An antibody Fv against a major tail protein

The target was a major tail protein, possibly just one domain of it. The site consisted mostly of loops, flanked by a few strand residues. All structures and binding effects described here were inferred by computation, not observed.

The target sequence: MAKVFNVYKKDGSKVLTEVTSPAKITGLLADKTYPKGEFQVSAIEEGKAESEKVDIPEFKTQALIVDPPVEPSETA

The starting antibody: VH: QVQLKESGPGLVQPSQTLSLTCTVSGFSLTDNQVNWVRQATGRGLEWMGGVDDDGTTYYNSALKSRLTITRDTSKSQVFLKMHSLQSEDTATYYCARAPSGYFNVEVLMTAWGQGTTVTVSS VL: DIQMTQSPASLSASLGETVTIECRASEDIEEILAWYQQKPGKSPQLLIYNADKLVTGVPSRFSGSGSGTQYSLKINSLQSEDVASYFCQHDDYGIVTFGGGTKLELK

The predicted pose of the binder on its target:
């Protein structure tokens, strides 16, 4: 039985629709702390109404890690 | 060292299916996202789609009906298949790596392949 | 879908000049914006993320700014190696959109 999730911003706008992972949010700013409730999640199971929204706890996104510099080709 | 390399046919006929392979090294597909971006000669970049570290796929809505992205993590390969090719699909096709994770940053393509040119001629 | 509009489409400038490239979003994108540089015959390279953060190794003559729907890339003291096309990018929760690009040439 597929269980899917909706993700909302605190202003009520839906930003992810019927995704399979409630915590998998991409497209965020790097190295930023998002306070509890900035995003909320609800669940949808077959044959049931959408659940009440639950606050996602505070989290911090990773800093951008740039690949090590690539040296010019030395030998081929 | 992170590397991506696109491979596939350079010339295809209209209505055929394009099949491209992105072979990666220096990182794991289970820890990174790979995206496909194309560029027609003298034009801008068009994001086609991508596959995240957990296998979740994302597609440009304009291409979604004819585009499939898959991968084989054990071979470090990502595949692009696009059917019903037309002349406007002539472009250079790139694959690019972006970081991924649970609460992930915006798609930031930090490493790119050199691109492969695909010509669709009737 | 969110639309990204770049201006100008092409730009000619002299060495040492300061140039500004604009990127406008169809709605508030909350600084979720990146800039890429593509030198002739090369693959794109990431320059700037989070609207104003320089990638390590990018010369400090590059800077990004903006908020809401209006964003800019600025190149101070233009160098010959800055001849390239520049693209802004937004990521709407996994859906990526590029601006149309700006081709920068030397006079």
């Amino acid at each position: 039985m597929a269980k899917v999730f909706n993700v909302y911003k605190k202003d009520g706008s839906k930003v992810l629709t019927e995704v399979t992972s409630p915590a998998k949010i991409t497209g965020l700013l790097a190295d930023k702390t998002y306070p509890k409730g900035e995003f909320q999640v609800s669940a949808i199971e077959e044959g049931k109404a959408e659940s009440e929204k639950v606050d996602i706890p505070e989290f911090k996104t990773q800093a951008l890690i740039v690949d090590p510099p690539v040296e010019p080709s030395e030998t081929a | 060292q992170v590397q991506l390399k696109e491979s596939g046919p350079g010339l295809v006929q209209p209505s055929q299916t394009l099949s491209l392979t992105c072979t990666v090294s220096g990182f794991s597909l289970t820890d990174n996202q790979v995206n496909w971006v194309r560029q027609a000669t003298g034009r801008g970049l068009e994001w086609m789609g991508g596959v995240d570290d957990d296998g979740t796929t994302y597609y440009n809505s304009a291409l979604k009906s004819r585009l499939t992205i898959t991968r084989d993590t054990s071979k470090s390969q990502v595949f692009l298949k696009m059917h019903s090719l037309q002349s406007e699909d002539t472009a250079t096709y790139y694959c690019a790596r972006a970081p991924s994770g649970y609460f992930n940053v915006e798609v930031l393509m930090t490493a790119w392949g050199q691109g492969t040119t695909v010509t669709v001629s009737s | 879908d969110i639309q990204m509009t770049q201006s100008p489409a092409s730009l000619s400038a002299s060495l040492g000049e300061t140039v500004t490239i604009e990127c406008r979003a169809s709605e508030d994108i909350e600084e979720i914006l990146a800039w890429y540089q593509q030198k002739p015959g090369k693959s794109p390279q990431l320059l700037i993320y989070n609207a104003d953060k320089l990638v390590t190794g990018v010369p400090s003559r590059f800077s990004g700014s903006g908020s809401g729907t209006q964003y800019s890339l600025k190149i101070n003291s233009l160098q010959s190696e800055d001849v390239a096309s520049y693209f802004c990018q937004h990521d709407d929760y996994g859906i990526v959109t590029f601006g149309g690009g700006t081709k920068l040439e030397l006079k």

HC and LC mark the antibody's heavy and light chains, each numbered sequentially; residues without either label belong to the target. At the outset, CDR-H3 paired its backbone with the loop from Ile25 to Leu28, CDR-H2 aspartates met Lys24, and CDR-L1 reached Lys9. Each candidate was built on the best design so far, the incumbent, and compared with it.

The first candidate, with HC p.Val105Ile, p.Glu106Ala and p.Thr110Val plus LC p.Glu31Ser, was predicted to bind more strongly. In CDR-H3, HC Ile105 kept its hydrogen bond to the Thr26 backbone and extended its packing from Ala30 to Leu29, Thr61 and Gln62. HC Val110 settled against Leu64 and Val66, where threonine had made little contact. HC Ala106 preserved the backbone pairing with Leu28, and LC 31 still only grazed Leu29. Better hydrophobic packing plausibly outweighed a lost salt bridge to Asp67. This became the incumbent.

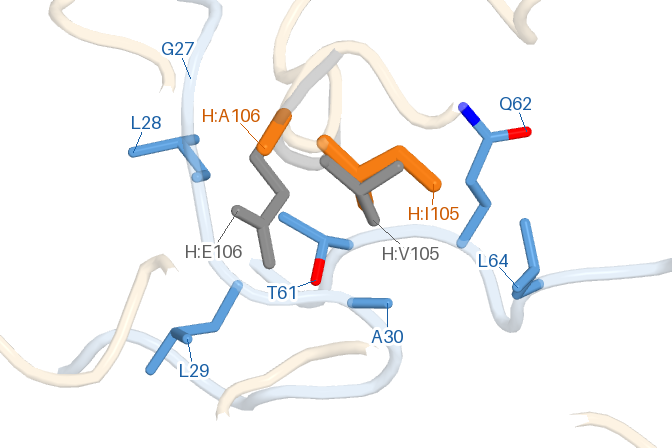
HC p.Val105Ile and p.Glu106Ala near Leu29, Ala30, Thr61 and Gln62, with old side chains gray, new ones orange and target residues blue. In every panel, a dashed line is a polar contact in that particular model; the text goes by what most predictions agree on, which may be fewer bonds.

Swapping in HC p.Gly101Asn and p.Tyr102Gly with LC p.Ser31Thr left predicted binding about level. HC Tyr102 had touched Pro22 and paired with the Ile25 backbone; glycine did neither, and the other replacements only brushed the target. The tyrosine thus seemed dispensable, but the incumbent stayed.

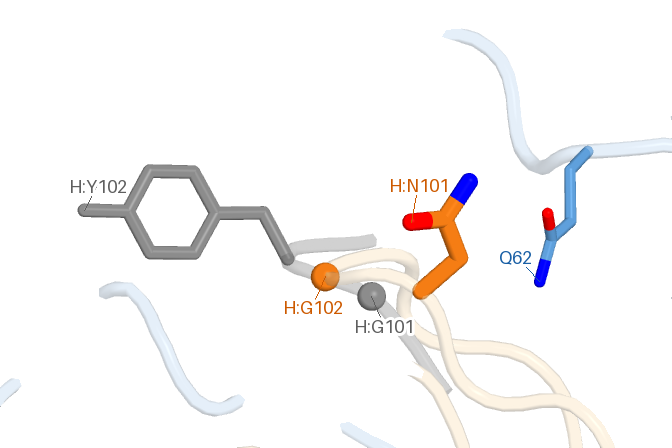
HC p.Tyr102Gly and p.Gly101Asn near Gln62, with the old binder overlaid on the new pose.

With HC p.Phe103Tyr and LC p.Tyr93Leu in place, the binder was expected to bind less well. HC Phe103, in CDR-H3, had rested against Ile25, Ile56 and Phe59. Tyrosine lost Ile56, perhaps because its hydroxyl fitted poorly there. In CDR-L3, leucine kept the Val15 contact. The salt bridge from HC Asp54 to Lys24 also went.

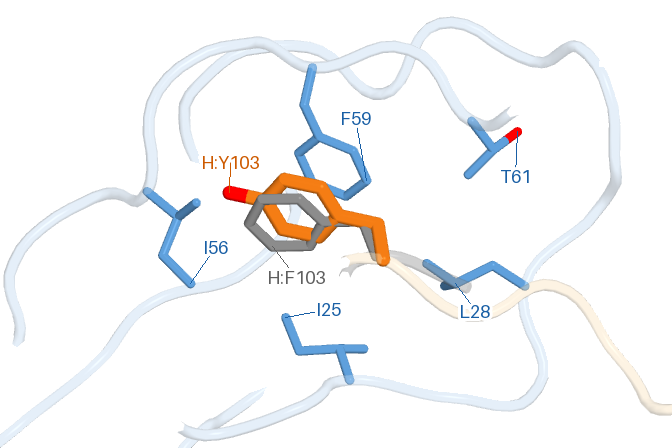
HC p.Phe103Tyr near Ile25, Ile56 and Phe59.

Owing to HC p.Asp54Asn and p.Ala106Arg, the modelled complex weakened sharply, and no reliable pose emerged. The first replacement removed a charge facing Lys24; the second put a long cation where alanine had lain against Gly27. Either could have been responsible.

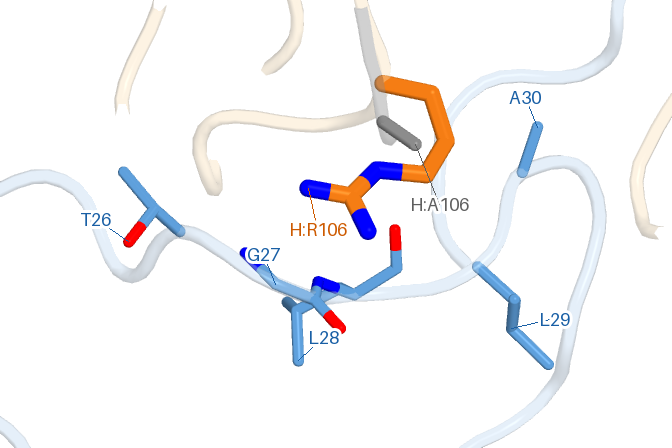
HC p.Ala106Arg beside the loop from Thr26 to Ala30.

I'd call the pairing of HC p.Phe103Trp and p.Ile105Thr a loss for predicted binding. Tryptophan added contacts with Ala23 and Thr61, but the smaller, polar threonine gave up Leu29, Thr61 and Gln62. HC Asn104 also lost its hydrogen bonds to Gly27 and Gln62. A larger ring apparently could not compensate.

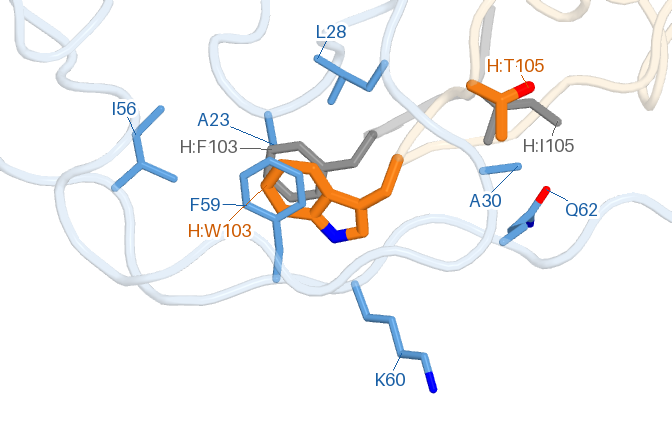
HC p.Ile105Thr and p.Phe103Trp near Ala23, Ala30, Ile56, Phe59 and Gln62.

When HC p.Asn104Leu and LC p.Ser31Ile were made, computed recognition deteriorated severely, leaving no trustworthy pose. HC Asn104 had bonded to Gln62 and to the backbone of Ile25, Gly27 and Leu28. Leucine's side chain cannot hydrogen bond and may have disturbed that arrangement, although the bulkier LC residue near Leu29 could have contributed.

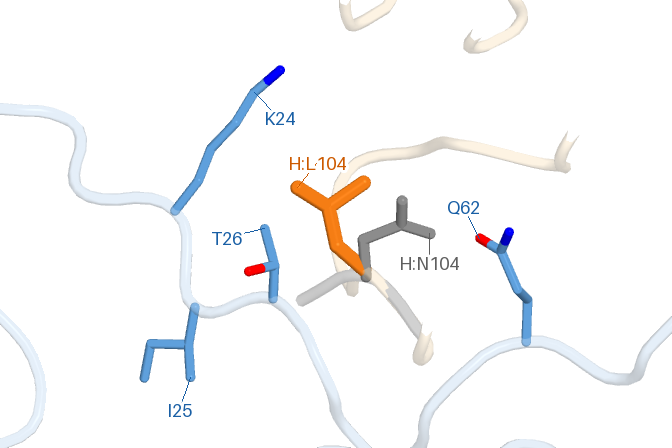
HC p.Asn104Leu near Ile25, Thr26 and Gln62.

The candidate combining HC p.Asp53Gln with LC p.Glu30Tyr, p.Asp91Met and p.Tyr93Met was predicted to bind far more weakly. Salt bridges from HC 53 to Lys24 and from LC 30 to Lys9 faded to glancing contacts. In CDR-L3, LC Met91 gained packing on Thr26 and Gly27, while LC Met93 nearly let go of Val15. These losses presumably outweighed the new contacts.

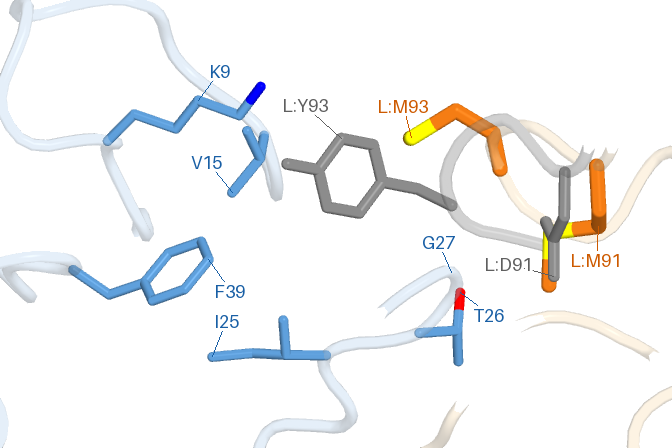
LC p.Tyr93Met and p.Asp91Met near Val15, Thr26, Gly27 and Phe39.

Swapping in HC p.Asp53Arg and p.Asn104Gly with LC p.Asn50Pro and p.Tyr93Asp made a much weaker predicted binder, with no dependable pose. Arginine brought like charge toward Lys24, glycine probably loosened CDR-H3, and aspartate replaced a ring beside the nonpolar Val15. Proline in CDR-L2 removed a side chain that had bonded to the Ala30 backbone. The blame could not be divided.

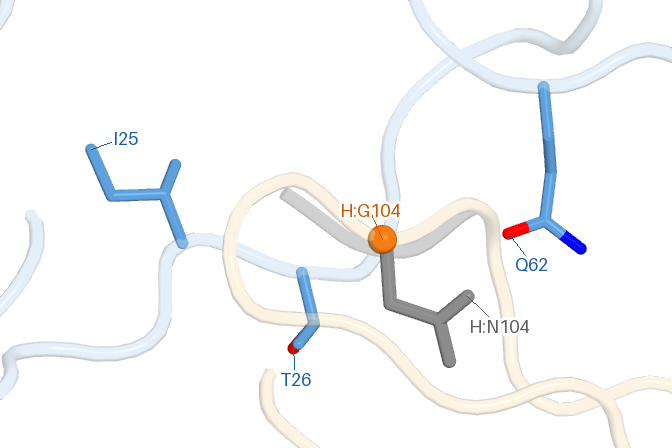
HC p.Asn104Gly near Ile25, Thr26 and Gln62.

With HC p.Asp54Asn and p.Leu108Ile plus LC p.Ile32Lys, the binder was expected to fare far worse, and its pose was unresolved. A partner of Lys24 lost its charge, the side chain against Leu64 changed its branching, and lysine replaced the CDR-L1 isoleucine against Leu29. Burying a charge there would plausibly be costly.

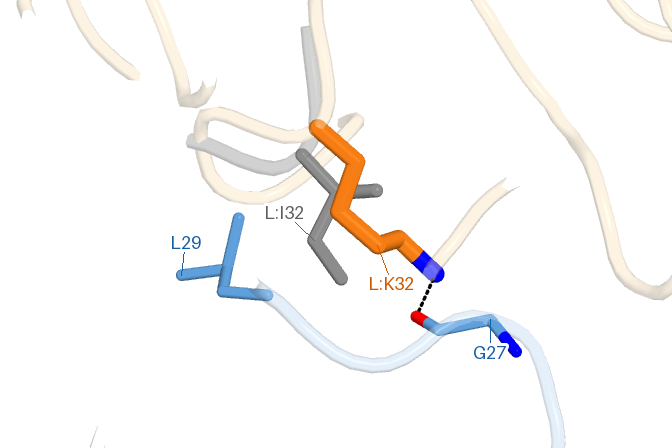
LC p.Ile32Lys near Gly27 and Leu29.

Owing to HC p.Asp52Arg and p.Phe103Arg with LC p.Tyr93Leu, the modelled complex weakened. HC Arg52 traded the Lys24 salt bridge for contact with Thr26. HC Arg103 left the hydrophobic patch and merely skimmed Thr61, while LC Leu93 kept Val15. Positive charge seemed ill suited to either HC position.

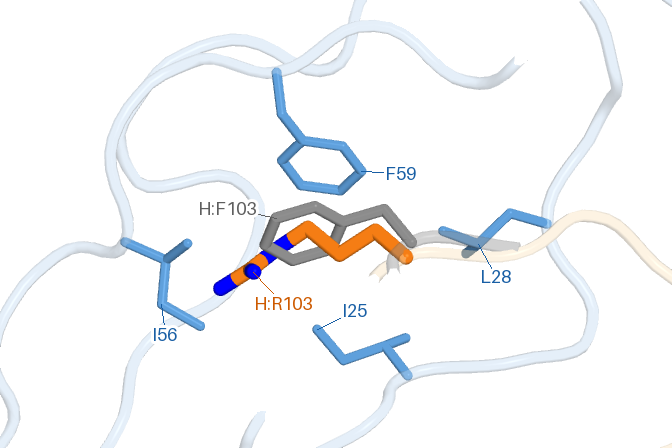
HC p.Phe103Arg near Ile25, Ile56 and Phe59.

I'd call HC p.Asp53Asn together with p.Phe103Asn a gain for predicted binding. HC Asn53 held Lys24 by a hydrogen bond instead of a salt bridge, and HC Asn103 retained only Phe59. Elsewhere, HC Arg97 bonded to the Val66 backbone and joined HC Val2 against Pro68. The local contacts did not explain the gain, though that shift may have helped. This became the incumbent.

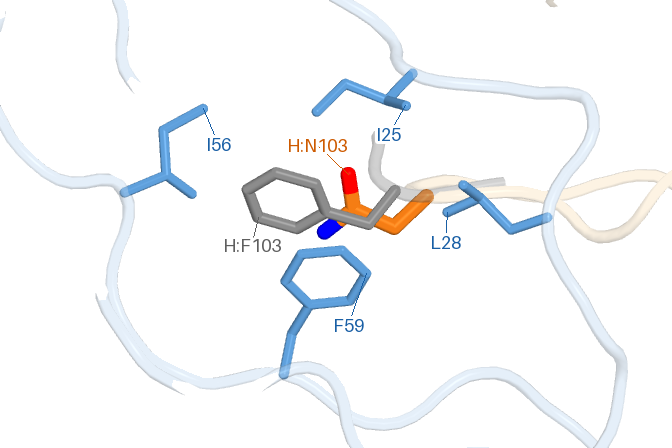
HC p.Phe103Asn near Ile25, Ile56 and Phe59.

When HC p.Asn53Gln and p.Asn104Ser were made with LC p.Glu30Tyr, computed recognition continued essentially unaltered. Glutamine scarcely reached Lys24, but HC Thr56 supplied a hydrogen bond to it. Serine lost Ile25 and Thr26 yet kept the backbone pairing with Gly27 and Leu28. Tyrosine replaced the Lys9 salt bridge with packing and a hydrogen bond. These exchanges apparently balanced, and the incumbent stayed.

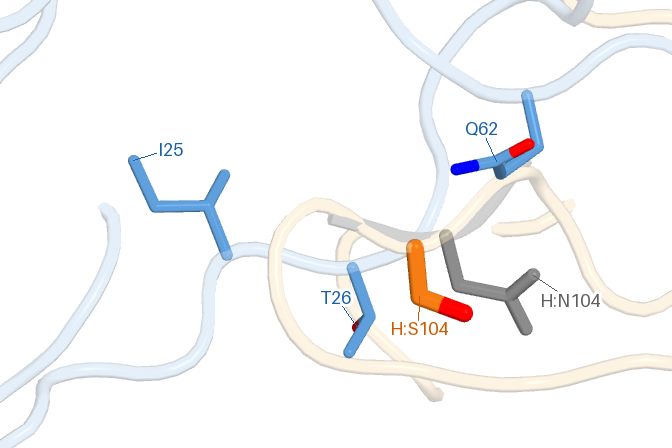
HC p.Asn104Ser near Ile25, Thr26 and Gln62.

The candidate carrying HC p.Gln33Phe, p.Gly101Asp, p.Asn103Phe and p.Val110Thr was predicted to bind much more weakly. HC 33, in CDR-H1, stayed clear of the target, and HC Asp101 only brushed it. The restored phenylalanine reached just Phe59, while threonine exchanged Val66 for Leu64. HC Asp54 lost Lys24 and HC Arg97 lost Val66, suggesting a broader shift in fit.

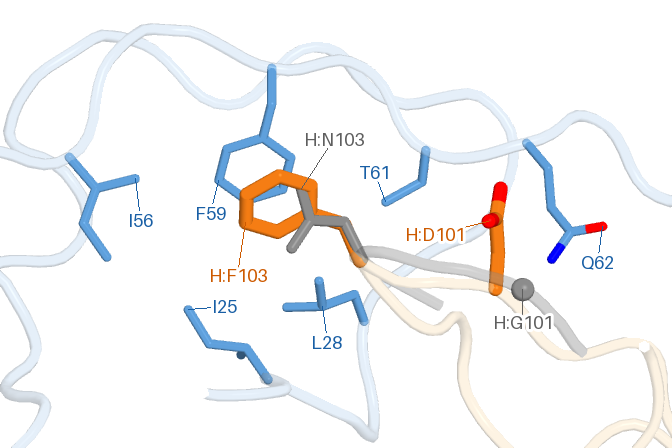
HC p.Asn103Phe and p.Gly101Asp near Ile25, Ile56, Phe59 and Gln62.

Swapping in HC p.Asn103Val and p.Val110Trp gave a weaker predicted binder. Valine lost Phe59. Tryptophan added Leu64 to the Val66 contact, but its bulk may have displaced its neighbours: HC Arg97 switched to Asp67, and the Pro68 contacts disappeared.

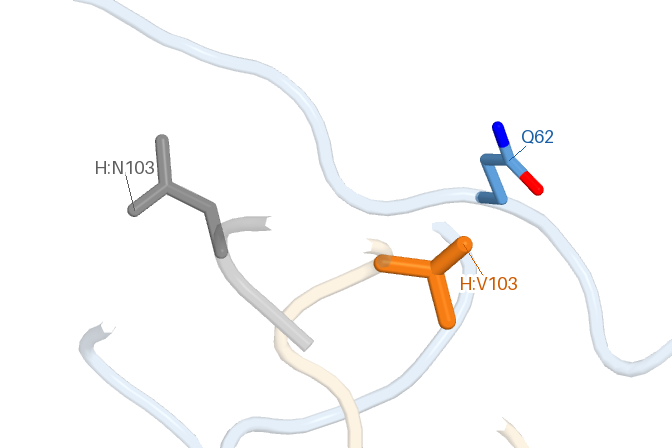
HC p.Asn103Val near Gln62, with the old binder overlaid on the new pose.

With HC p.Asp54Ser and LC p.Tyr49Gly, the binder was expected to bind far less well. Serine gave up the Lys24 salt bridge, and glycine removed a framework ring that had covered Ala30 and Leu64. LC Lys53 moved against Leu64, but was presumably a poor substitute.

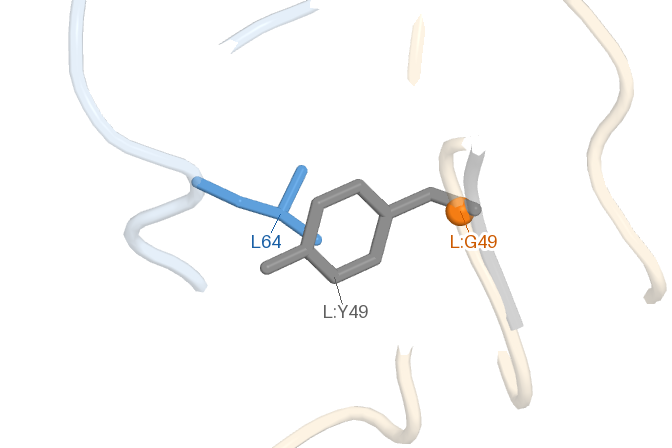
LC p.Tyr49Gly near Leu64, with the old binder overlaid on the new pose.

Owing to HC p.Asp31Ser and p.Val107Ser with LC p.Ile32Val, the modelled complex strengthened. Neither HC position, in CDR-H1 and CDR-H3 respectively, touched the target steadily before or after. The shorter LC Val32 kept Leu29 and released Gly27. The contacts offered no explanation, though loop shape may have mattered. These replacements were kept.

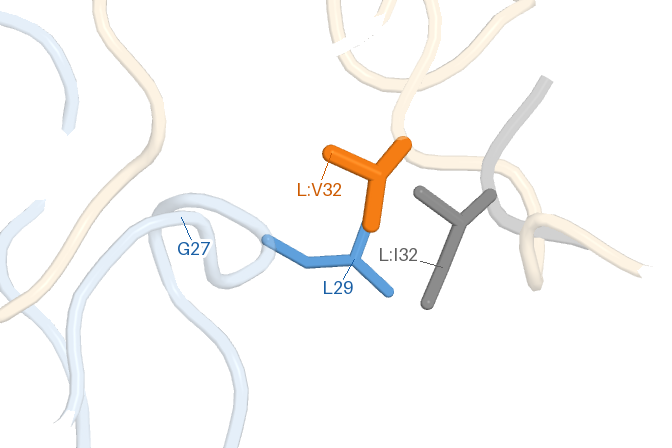
LC p.Ile32Val near Gly27 and Leu29.

That candidate was the best overall, predicted to bind far better than the start, with a confidently modelled interface. It carried HC Ser31, Asn53, Asn103, Ile105, Ala106, Ser107 and Val110, and LC Ser31 and Val32.

The final sequence: VH: QVQLKESGPGLVQPSQTLSLTCTVSGFSLTSNQVNWVRQATGRGLEWMGGVDNDGTTYYNSALKSRLTITRDTSKSQVFLKMHSLQSEDTATYYCARAPSGYNNIASLMVAWGQGTTVTVSS VL: DIQMTQSPASLSASLGETVTIECRASEDIESVLAWYQQKPGKSPQLLIYNADKLVTGVPSRFSGSGSGTQYSLKINSLQSEDVASYFCQHDDYGIVTFGGGTKLELK

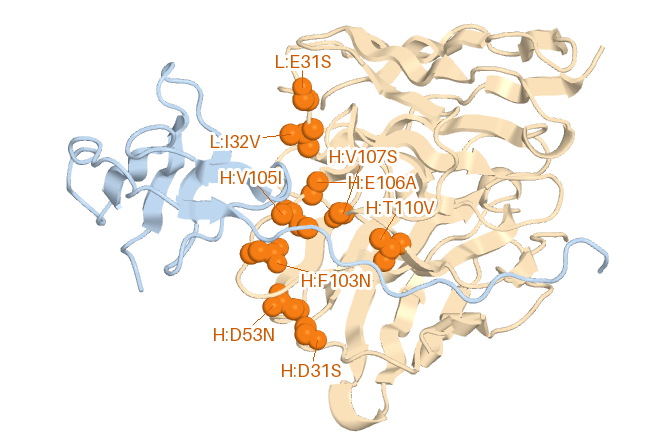
The whole final complex, with the target pale blue, the binder pale orange and side chains that differ from the start as orange spheres.

Replacements always came in groups, so preferences for single residues remained inferences. The predictions favored a CDR-H3 whose backbone paired with Thr26 to Leu28, with asparagine or serine at HC 104, isoleucine at HC 105 and alanine at HC 106. They favored nonpolar cover for Leu29, Ala30, Leu64 and Val66 from HC Ile105, Leu108 and Val110 and LC Val32 and Tyr49, with LC Tyr93 over Val15. Around these lay polar partners: HC Asp52 and Asn53 for Lys24, HC Arg97 for Asp67, LC Glu30 for Lys9, and LC Asn50 for the Ala30 backbone. HC 103 did not need a ring.

The predictions disfavored arginine in CDR-H2 or at HC 103 or 106, lysine against Leu29, leucine or glycine at HC 104, and removal of the LC Tyr49 ring. They also argued for keeping HC Asp54: although its salt bridge was not among the final contacts, every candidate that replaced it fared far worse.